Edits to a minibinder against UPF0102 protein ENN72_02145

Target, from a Bacillota bacterium: MSSNREIGAHAENKAAEYLKQKGYHILEQNFRTPLGEIDIIAKNKRDIVFCEVKYRKGVKAPSLEMINKDKQKKIIKAAYAYIKKNEHKWKKPYDFRFDALGLSDREVIHIEGAFYEC

Starting binder, 66 residues: MTPLEVYQEAEALLREAKLPSHRFLIKNLIKSMEIARARYGALSPPMEKLRVKGIVLIATIRREMQ

Backbone model:
């Protein structure tokens, strides 16, 4: 049985529920482009937030590893594609932010602005 | 263009750009150059890469704004 896909889908659903409880509206899950992908795209009043979700099984609090530079570049390219696709719909300016969510069986760690730089 | 000139042109372009997609790319370039300068120095290989990418990006966005 493929537990990796089920674990990943479960983690992303938990992350989406966490964000909803924090007042975000979920815009997309599993947004894919030829150049990269984004696990969750959400918004609040001011920001559109591009989230990477990391799951660590076990009893420890989640350890949020730095997203490596190559992955960051792919997420940034996917974010650009999302913005270009949707910008005609936006009636007000949004700021853009990149977040990381680290999940374990017991905890969610949310790092706002986990990356934005080279 | 020098890295400083690329940075200054990016700042000028940001004041003109209207599309969120254009503004997103310009802000990313500006921030990347600031961090590369602080972390690696103005004459570093990472800054040289950003200078070259910045020249292409600025020209592309200005063309799209016409």
């Amino acid at each position: 049985m493929s537990s990796n896909r089920e674990i990943g889908a479960h983690a992303e659903n938990k992350a989406a529920e966490y964000l909803k409880q924090k007042g975000y509206h979920i815009l997309e899950q599993n947004f894919r482009t030829p150049l990269g992908e984004i696990d969750i795209i959400a918004k609040n009043k001011r920001d559109i937030v591009f989230c990477e979700v990391k799951y660590r099984k076990g009893v420890k609090a989640p350890s949020l590893e730095m997203i490596n530079k190559d992955k960051q570049k792919k997420i940034i390219k996917a974010a650009y594609a999302y913005i270009k696709k949707n910008e005609h719909k936006w009636k007000k300016p949004y700021d853009f932010r990149f977040d990381a969510l680290g999940l374990s069986d017991r905890e969610v760690i949310h790092i706002e602005g986990a990356f934005y730089e080279c | 263009m020098t890295p400083l000139e690329v940075y200054q042109e990016a700042e000028a372009l940001l004041r003109e750009a209207k599309l969120p997609s254009h503004r997103f790319l310009i802000k990313n370039l500006i921030k990347s150059m600031e961090i590369a300068r602080a972390r690696y120095g103005a004459l570093s290989p990472p800054m040289e890469k950003l200078r070259v990418k910045g020249i292409v990006l600025i020209a592309t966005i200005r063309r799209e704004m016409q």

The target site combines a helical surface (Ile76, Ala79, Tyr80, Ile83, Lys84, Glu87), strand residues Phe96 and Phe98, loop residue Trp90, and a tail of Tyr116, Glu117 and Cys118. The binder meets it with its second helix, which begins at Pro20. All structures and binding effects here are model predictions, so experiments could show something different. Each candidate is compared with the parent sequence, the best design up to that point.

Candidate 1 changes binder Leu19 to Tyr and Phe24 to Leu. Leu19, in the loop before the helix, rests against target Glu87, while Phe24 sits among target Ile76, Tyr80, Ile83, Phe96 and Phe98. Predicted affinity stands far below the parent's. No reliable binding arrangement emerges, and the two edits cannot be judged separately.

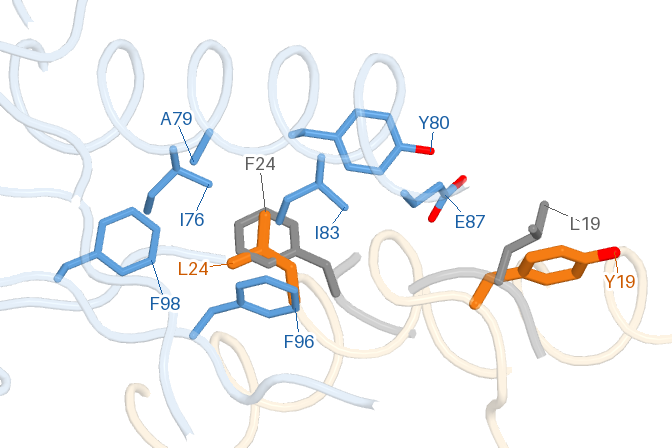
Leu19 to Tyr and Phe24 to Leu near target Tyr80, Glu87 and Phe96, with old side chains gray, new ones orange and target residues blue. These views use one predicted model apiece and draw its polar contacts as dashes; the text goes by what most predictions agree on, which may be fewer bonds.

Candidate 2 changes binder Asn28 to Gln and Ile35 to Leu. Asn28 grazes target Ile76 and Tyr116, and Ile35 lies against target Cys118. The binder is predicted to hold on more tightly than the parent. Gln28 hydrogen-bonds to the target's Glu117 backbone, Leu35 only brushes the tail, and binder Ser32 loses its packing against Cys118. The longer amide's reach may help, though neither edit is tested alone. Both enter the parent sequence.

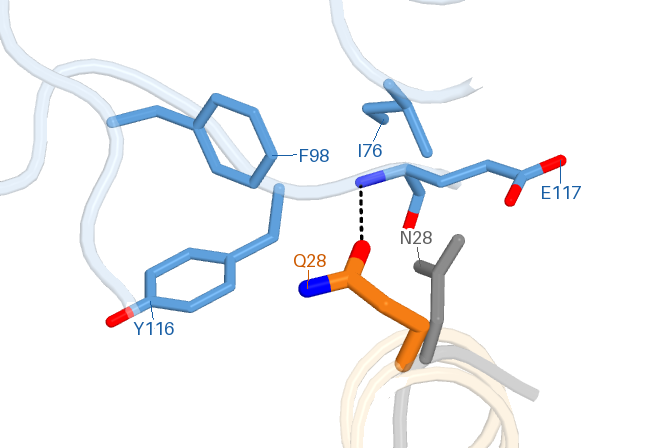
Asn28 to Gln near target Ile76, Tyr116 and Glu117.

Candidate 3 changes binder Phe24 to Leu and Lys53 to Met. Phe24 occupies the target's hydrophobic patch, while Lys53, on the third helix, just reaches target Glu117. The candidate is predicted to underperform the parent by a wide margin, and its placement is uncertain. Losing the ring is a plausible cause, but the Lys53 edit could contribute.

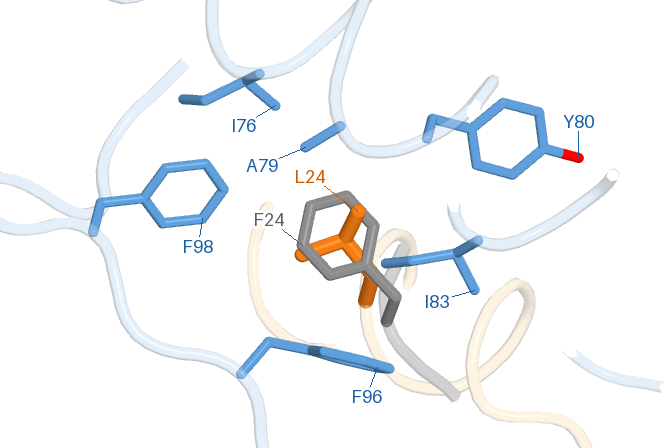
Phe24 to Leu among target Ile76, Tyr80, Ile83, Phe96 and Phe98.

Candidate 4 changes binder Phe24 to Trp and Leu25 to Gly, both of which touch target Tyr80 in the parent. The computed result is a large regression, with no dependable docking. Tryptophan may be too bulky, while glycine removes a packing side chain and tends to destabilize helices.

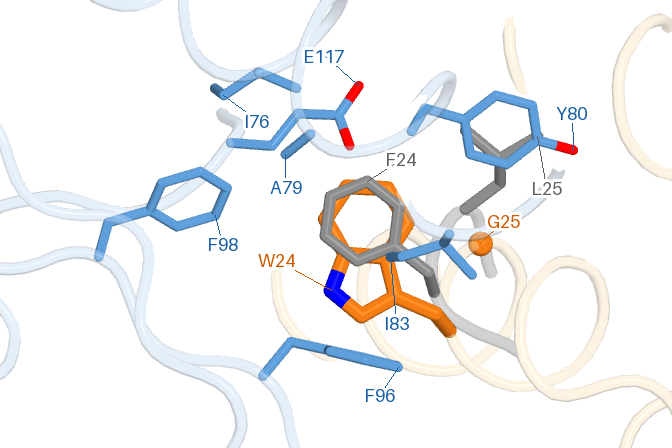
Phe24 to Trp and Leu25 to Gly near target Tyr80, Ile83 and Phe96.

Candidate 5 changes only binder Leu25 to Arg, at the contact with target Tyr80. Predicted binding weakens sharply. Arg25 scarcely meets the ring, and the binder shifts. Its Lys27 gains a salt bridge to target Glu117 and its Arg23 a hydrogen bond to the target's Tyr94 backbone, but its Ser21 leaves target Lys84. The new polar contacts apparently cannot make up for the original fit.

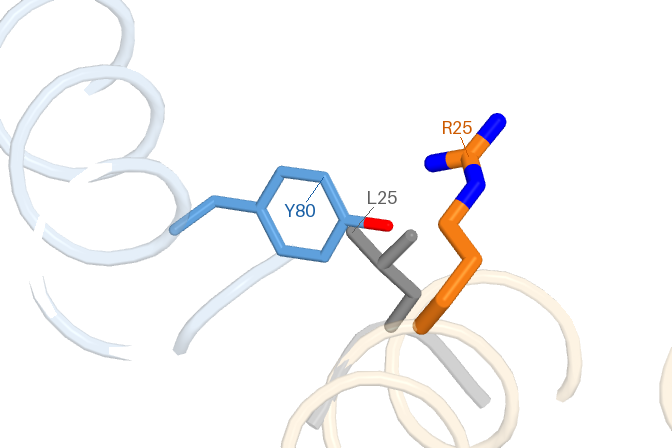
Leu25 to Arg beside target Tyr80.

Candidate 6 changes binder Pro20 to Asp and Phe24 to His. Pro20 nestles against target Glu87, Trp90 and Phe96, next to the patch that Phe24 fills. Expected affinity falls far below the parent's, and no trustworthy complex forms. Both edits bring polar groups to a largely nonpolar surface, and Asp20 might also repel Glu87.

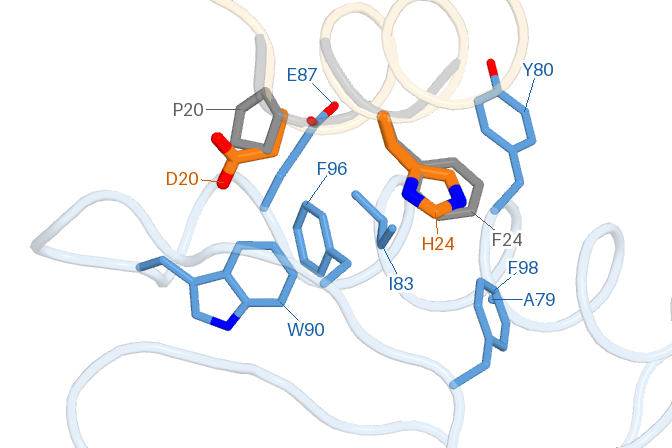
Pro20 to Asp and Phe24 to His, laid onto the parent's pose, near target Glu87, Trp90 and Phe96.

Candidate 7 changes binder Leu25 to Val, again opposite target Tyr80. The modelled hold is looser than the parent's. Val25 still packs against Tyr80, so the contacts do not explain the loss. Valine's shorter reach or lower helix preference may matter.

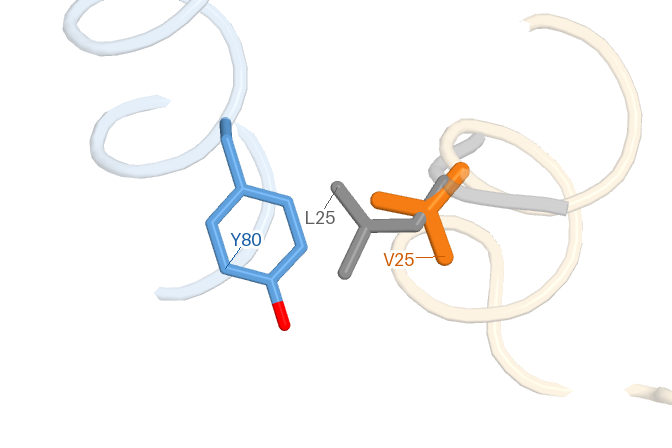
Leu25 to Val beside target Tyr80.

Candidate 8 changes binder Phe24 to Val, alone, in the middle of the target's hydrophobic patch. It is predicted to fall far short of the parent, with no convincing placement. This isolates position 24 and suggests that being hydrophobic is not enough: valine probably cannot span the surface the ring covers.

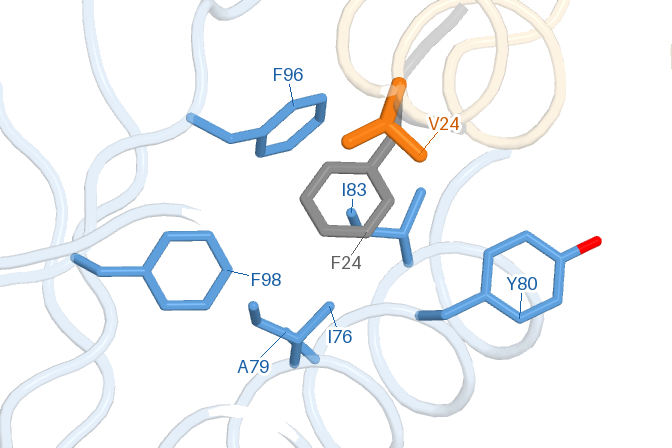
Phe24 to Val among target Ile76, Tyr80, Ile83, Phe96 and Phe98.

Candidate 9 changes binder Pro20 to Leu and Phe24 to Leu, at two positions that both contact target Phe96. The prediction is a regression from the parent. Leu20 spreads across target Ile83, Trp90, Tyr94, Asp95 and Phe96. Leu24 picks up target Ala79 and a backbone hydrogen bond to Tyr116, but loses Ile76 and Phe98. The larger residue at 20 may partly offset the missing ring.

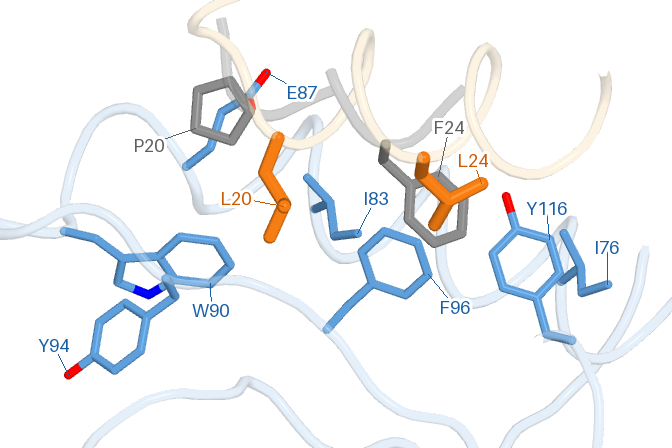
Pro20 to Leu and Phe24 to Leu near target Ile83, Trp90, Tyr94 and Phe96.

Candidate 10 changes binder Arg37 to Lys, at a second-helix position with no lasting target contact. Predicted binding holds about steady. Lys37 also stays clear of the target and keeps the charge, which probably explains the indifference. The parent retains Arg37.

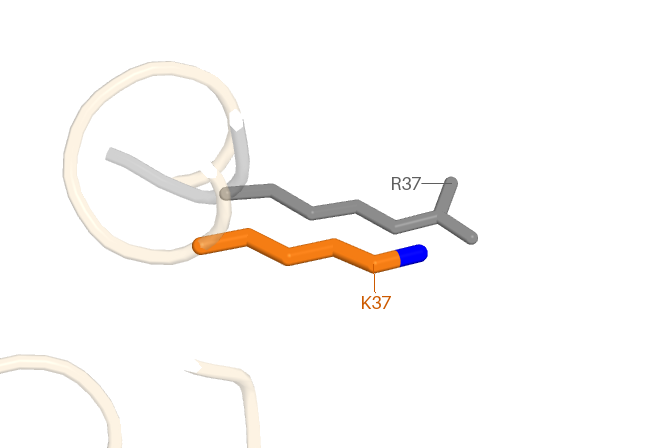
Arg37 to Lys, with no target residue close enough to draw.

Candidate 11 changes binder Ser32 to Ala. In the current parent, Ser32 hydrogen-bonds to the target's Glu117 backbone. Computed affinity stands roughly level with the parent's. Ala32 packs against target Cys118 instead, so the bond seems dispensable or offset by packing. The parent keeps Ser32.

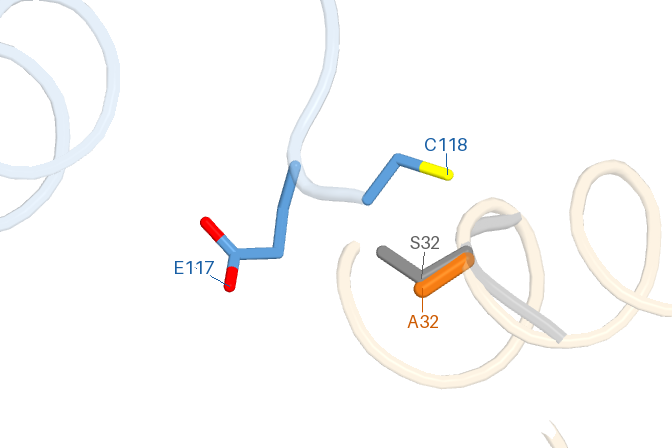
Ser32 to Ala beside target Glu117 and Cys118.

Candidate 12 changes binder Leu19 to Ser and Ser32 to Ala, residues that touch target Glu87 and Glu117 respectively. The binder is predicted to hold on far more loosely. Ser19 hydrogen-bonds to Glu87, while Ala32 only skims the tail. Since Ala32 alone made little difference, suspicion falls on Ser19, whose bond may be a poor substitute for leucine's packing.

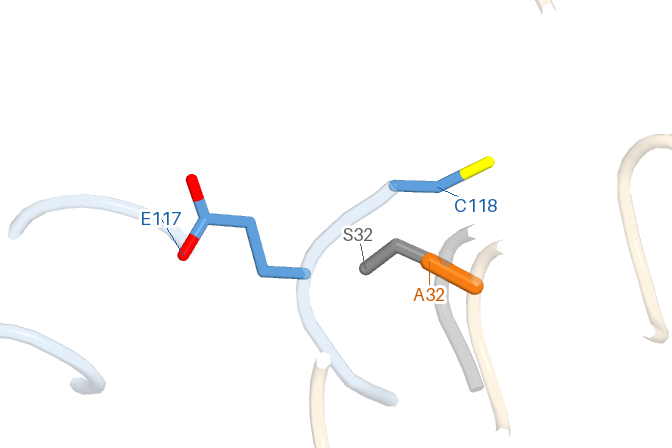
Ser32 to Ala near target Glu117 and Cys118.

Candidate 13 changes binder Lys31 to Asn, where the lysine lies against target Tyr116. It is predicted to outperform the parent by a wide margin. Asn31 keeps that contact, adds target Cys118 and hydrogen-bonds to the Glu117 backbone, as binder Ser32 loses its own bond there. Binder Phe24 and Gln28 now pack against Glu117, and Gln28 bonds to the Cys118 backbone. The short amide seems to let the tail settle closely along the helix. Asn31 joins the parent sequence.

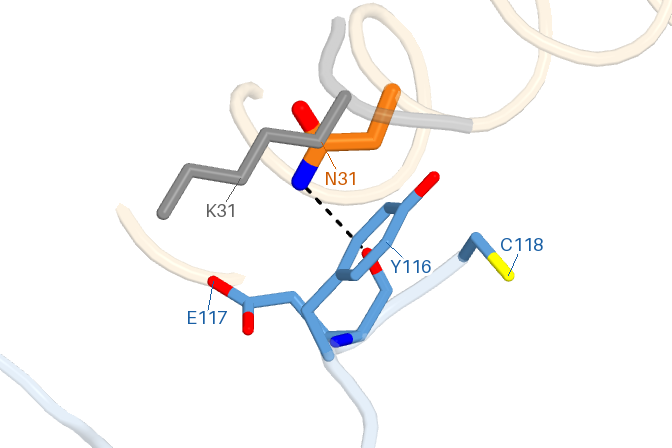
Lys31 to Asn beside target Tyr116, Glu117 and Cys118.

Candidate 14 changes binder Pro20 to Asn and Phe24 to Leu. Pro20 lies by target Trp90, and Phe24 now bridges the hydrophobic patch and target Glu117. The model gives a large regression. Asn20 hydrogen-bonds to the target backbone at Lys92 and Tyr94, and binder Arg23 forms a salt bridge with target Asp95. However, Leu24 misses Ile76 and Glu117, and binder Gln28 loses its hold on the tail. The gains at one end seem not to repay the losses at the other.

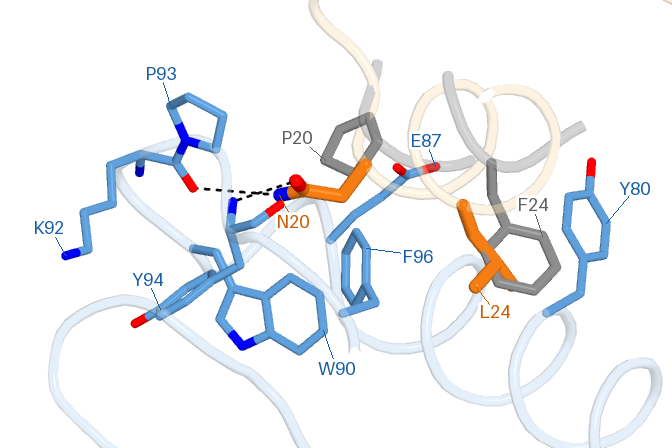
Pro20 to Asn and Phe24 to Leu near target Tyr80, Trp90, Lys92 and Tyr94.

Candidate 15 changes binder Ser21 to His and Leu25 to Tyr. Both touch target Tyr80, and Ser21 also meets Lys84 and hydrogen-bonds to Glu87 through backbone and side chain. Predicted binding weakens greatly, leaving the binder's position unresolved. Either ring could crowd the target helix, and histidine removes the serine hydroxyl.

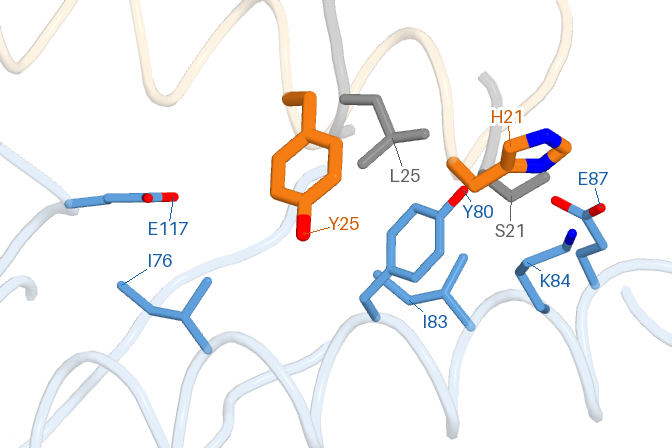
Ser21 to His and Leu25 to Tyr near target Tyr80, Lys84 and Glu87.

Candidate 16 changes binder Phe24 to Met and Leu25 to Met, the pair lying against target Tyr80. Predicted affinity stands far below the parent's, without a credible bound arrangement. Flexible methionines may fail to reproduce the original shapes, though their separate effects are unknown.

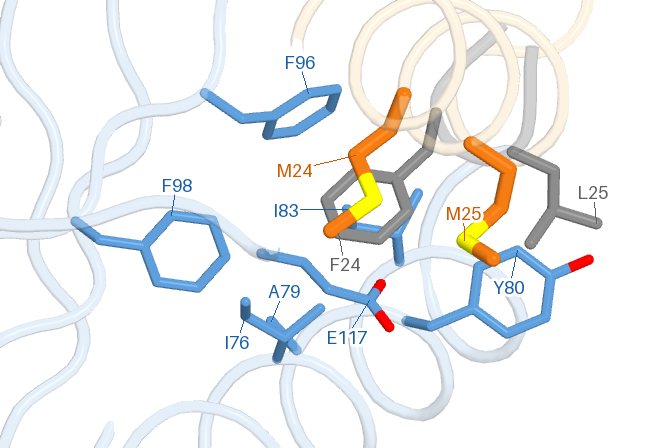
Phe24 to Met and Leu25 to Met near target Tyr80, Ile83 and Phe96.

Candidate 17 changes binder Lys18 to Asn and Asn31 to Arg. Lys18, in the loop, has no stable target contact, whereas Asn31 engages target Tyr116, Glu117 and Cys118. The modelled grip is much looser. Asn18 stays off the target, Arg31 only grazes Tyr116, and binder Gln28 loses its bond to Cys118. Arginine, like the earlier lysine, may be too long here, although an effect of Asn18 cannot be excluded.

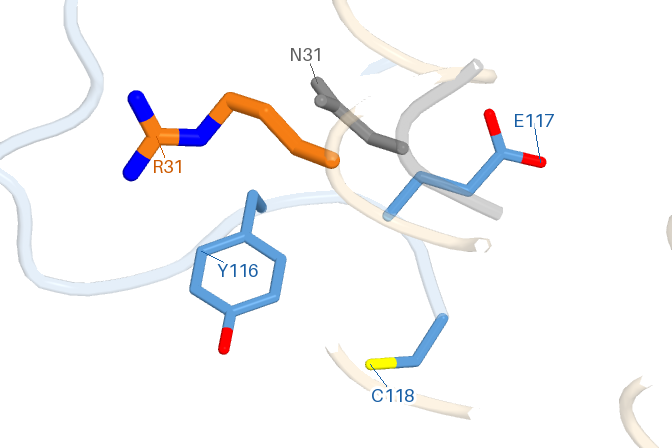
Asn31 to Arg beside target Tyr116, Glu117 and Cys118.

Candidate 18 changes binder Gln28 to Lys and Leu35 to Phe. Gln28 bonds to the target's Cys118 backbone, and Leu35 lightly touches the tail. The candidate is predicted to underperform the parent badly. Lys28 packs against target Ile76 and Glu117 without that bond, while Phe35 meets Cys118 and binder Asn31 loses contact with it. Either edit could be disturbing the tail's fit.

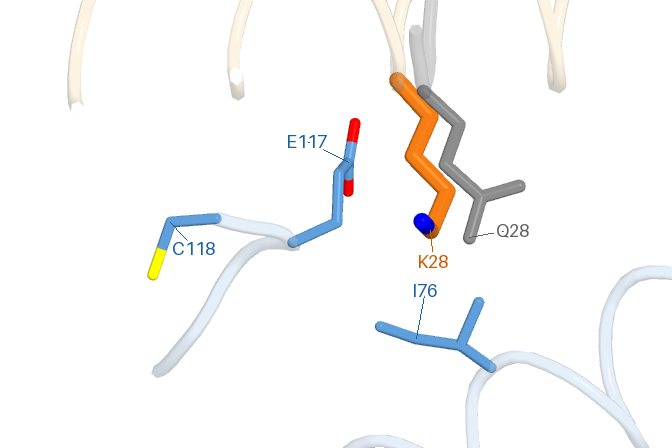
Gln28 to Lys near target Ile76, Glu117 and Cys118.

The best design is candidate 13, which carries Asn28 to Gln, Lys31 to Asn and Ile35 to Leu. It is predicted to bind far better than the starting binder, with a confidently modelled interface.

Final sequence: MTPLEVYQEAEALLREAKLPSHRFLIKQLINSMELARARYGALSPPMEKLRVKGIVLIATIRREMQ

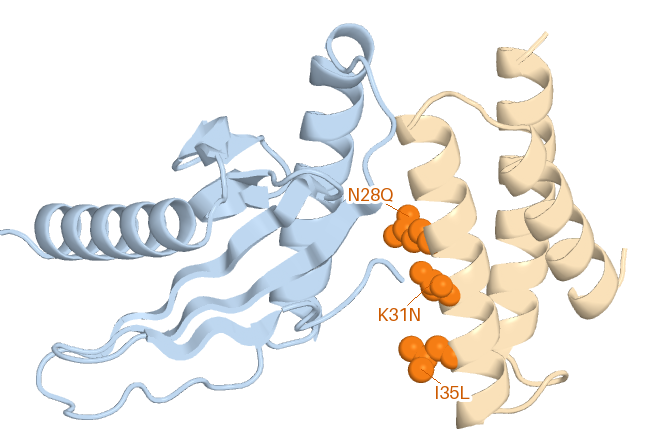
The final complex, with the target pale blue, the binder pale orange and the side chains changed from the start as orange spheres.

The predictions favor a binder that fills the target's hydrophobic patch and hydrogen-bonds to the backbone of its tail. For the patch, they favor binder Phe24 against target Ile76, Tyr80, Ile83, Phe96 and Phe98. Every candidate replacing it fares worse, though only valine is tested alone. Around it, they favor binder Leu25 against target Tyr80, Pro20 by Trp90, and Leu19 and a small, hydrogen-bonding Ser21 by Glu87, with the evidence for Pro20 and Ser21 coming only from paired edits.

At the tail, the predictions favor neutral amides: binder Asn31 for the target's Glu117 backbone and, less directly established, Gln28 for that of Cys118. Binder position 32 accepts Ser or Ala and position 37 Arg or Lys, at least before Asn31 is introduced, while the value of Leu35 is unresolved. They disfavor long, positively charged side chains at binder positions 25 and 31, and possibly 28, as well as trading the existing hydrophobic packing for extra polar contacts.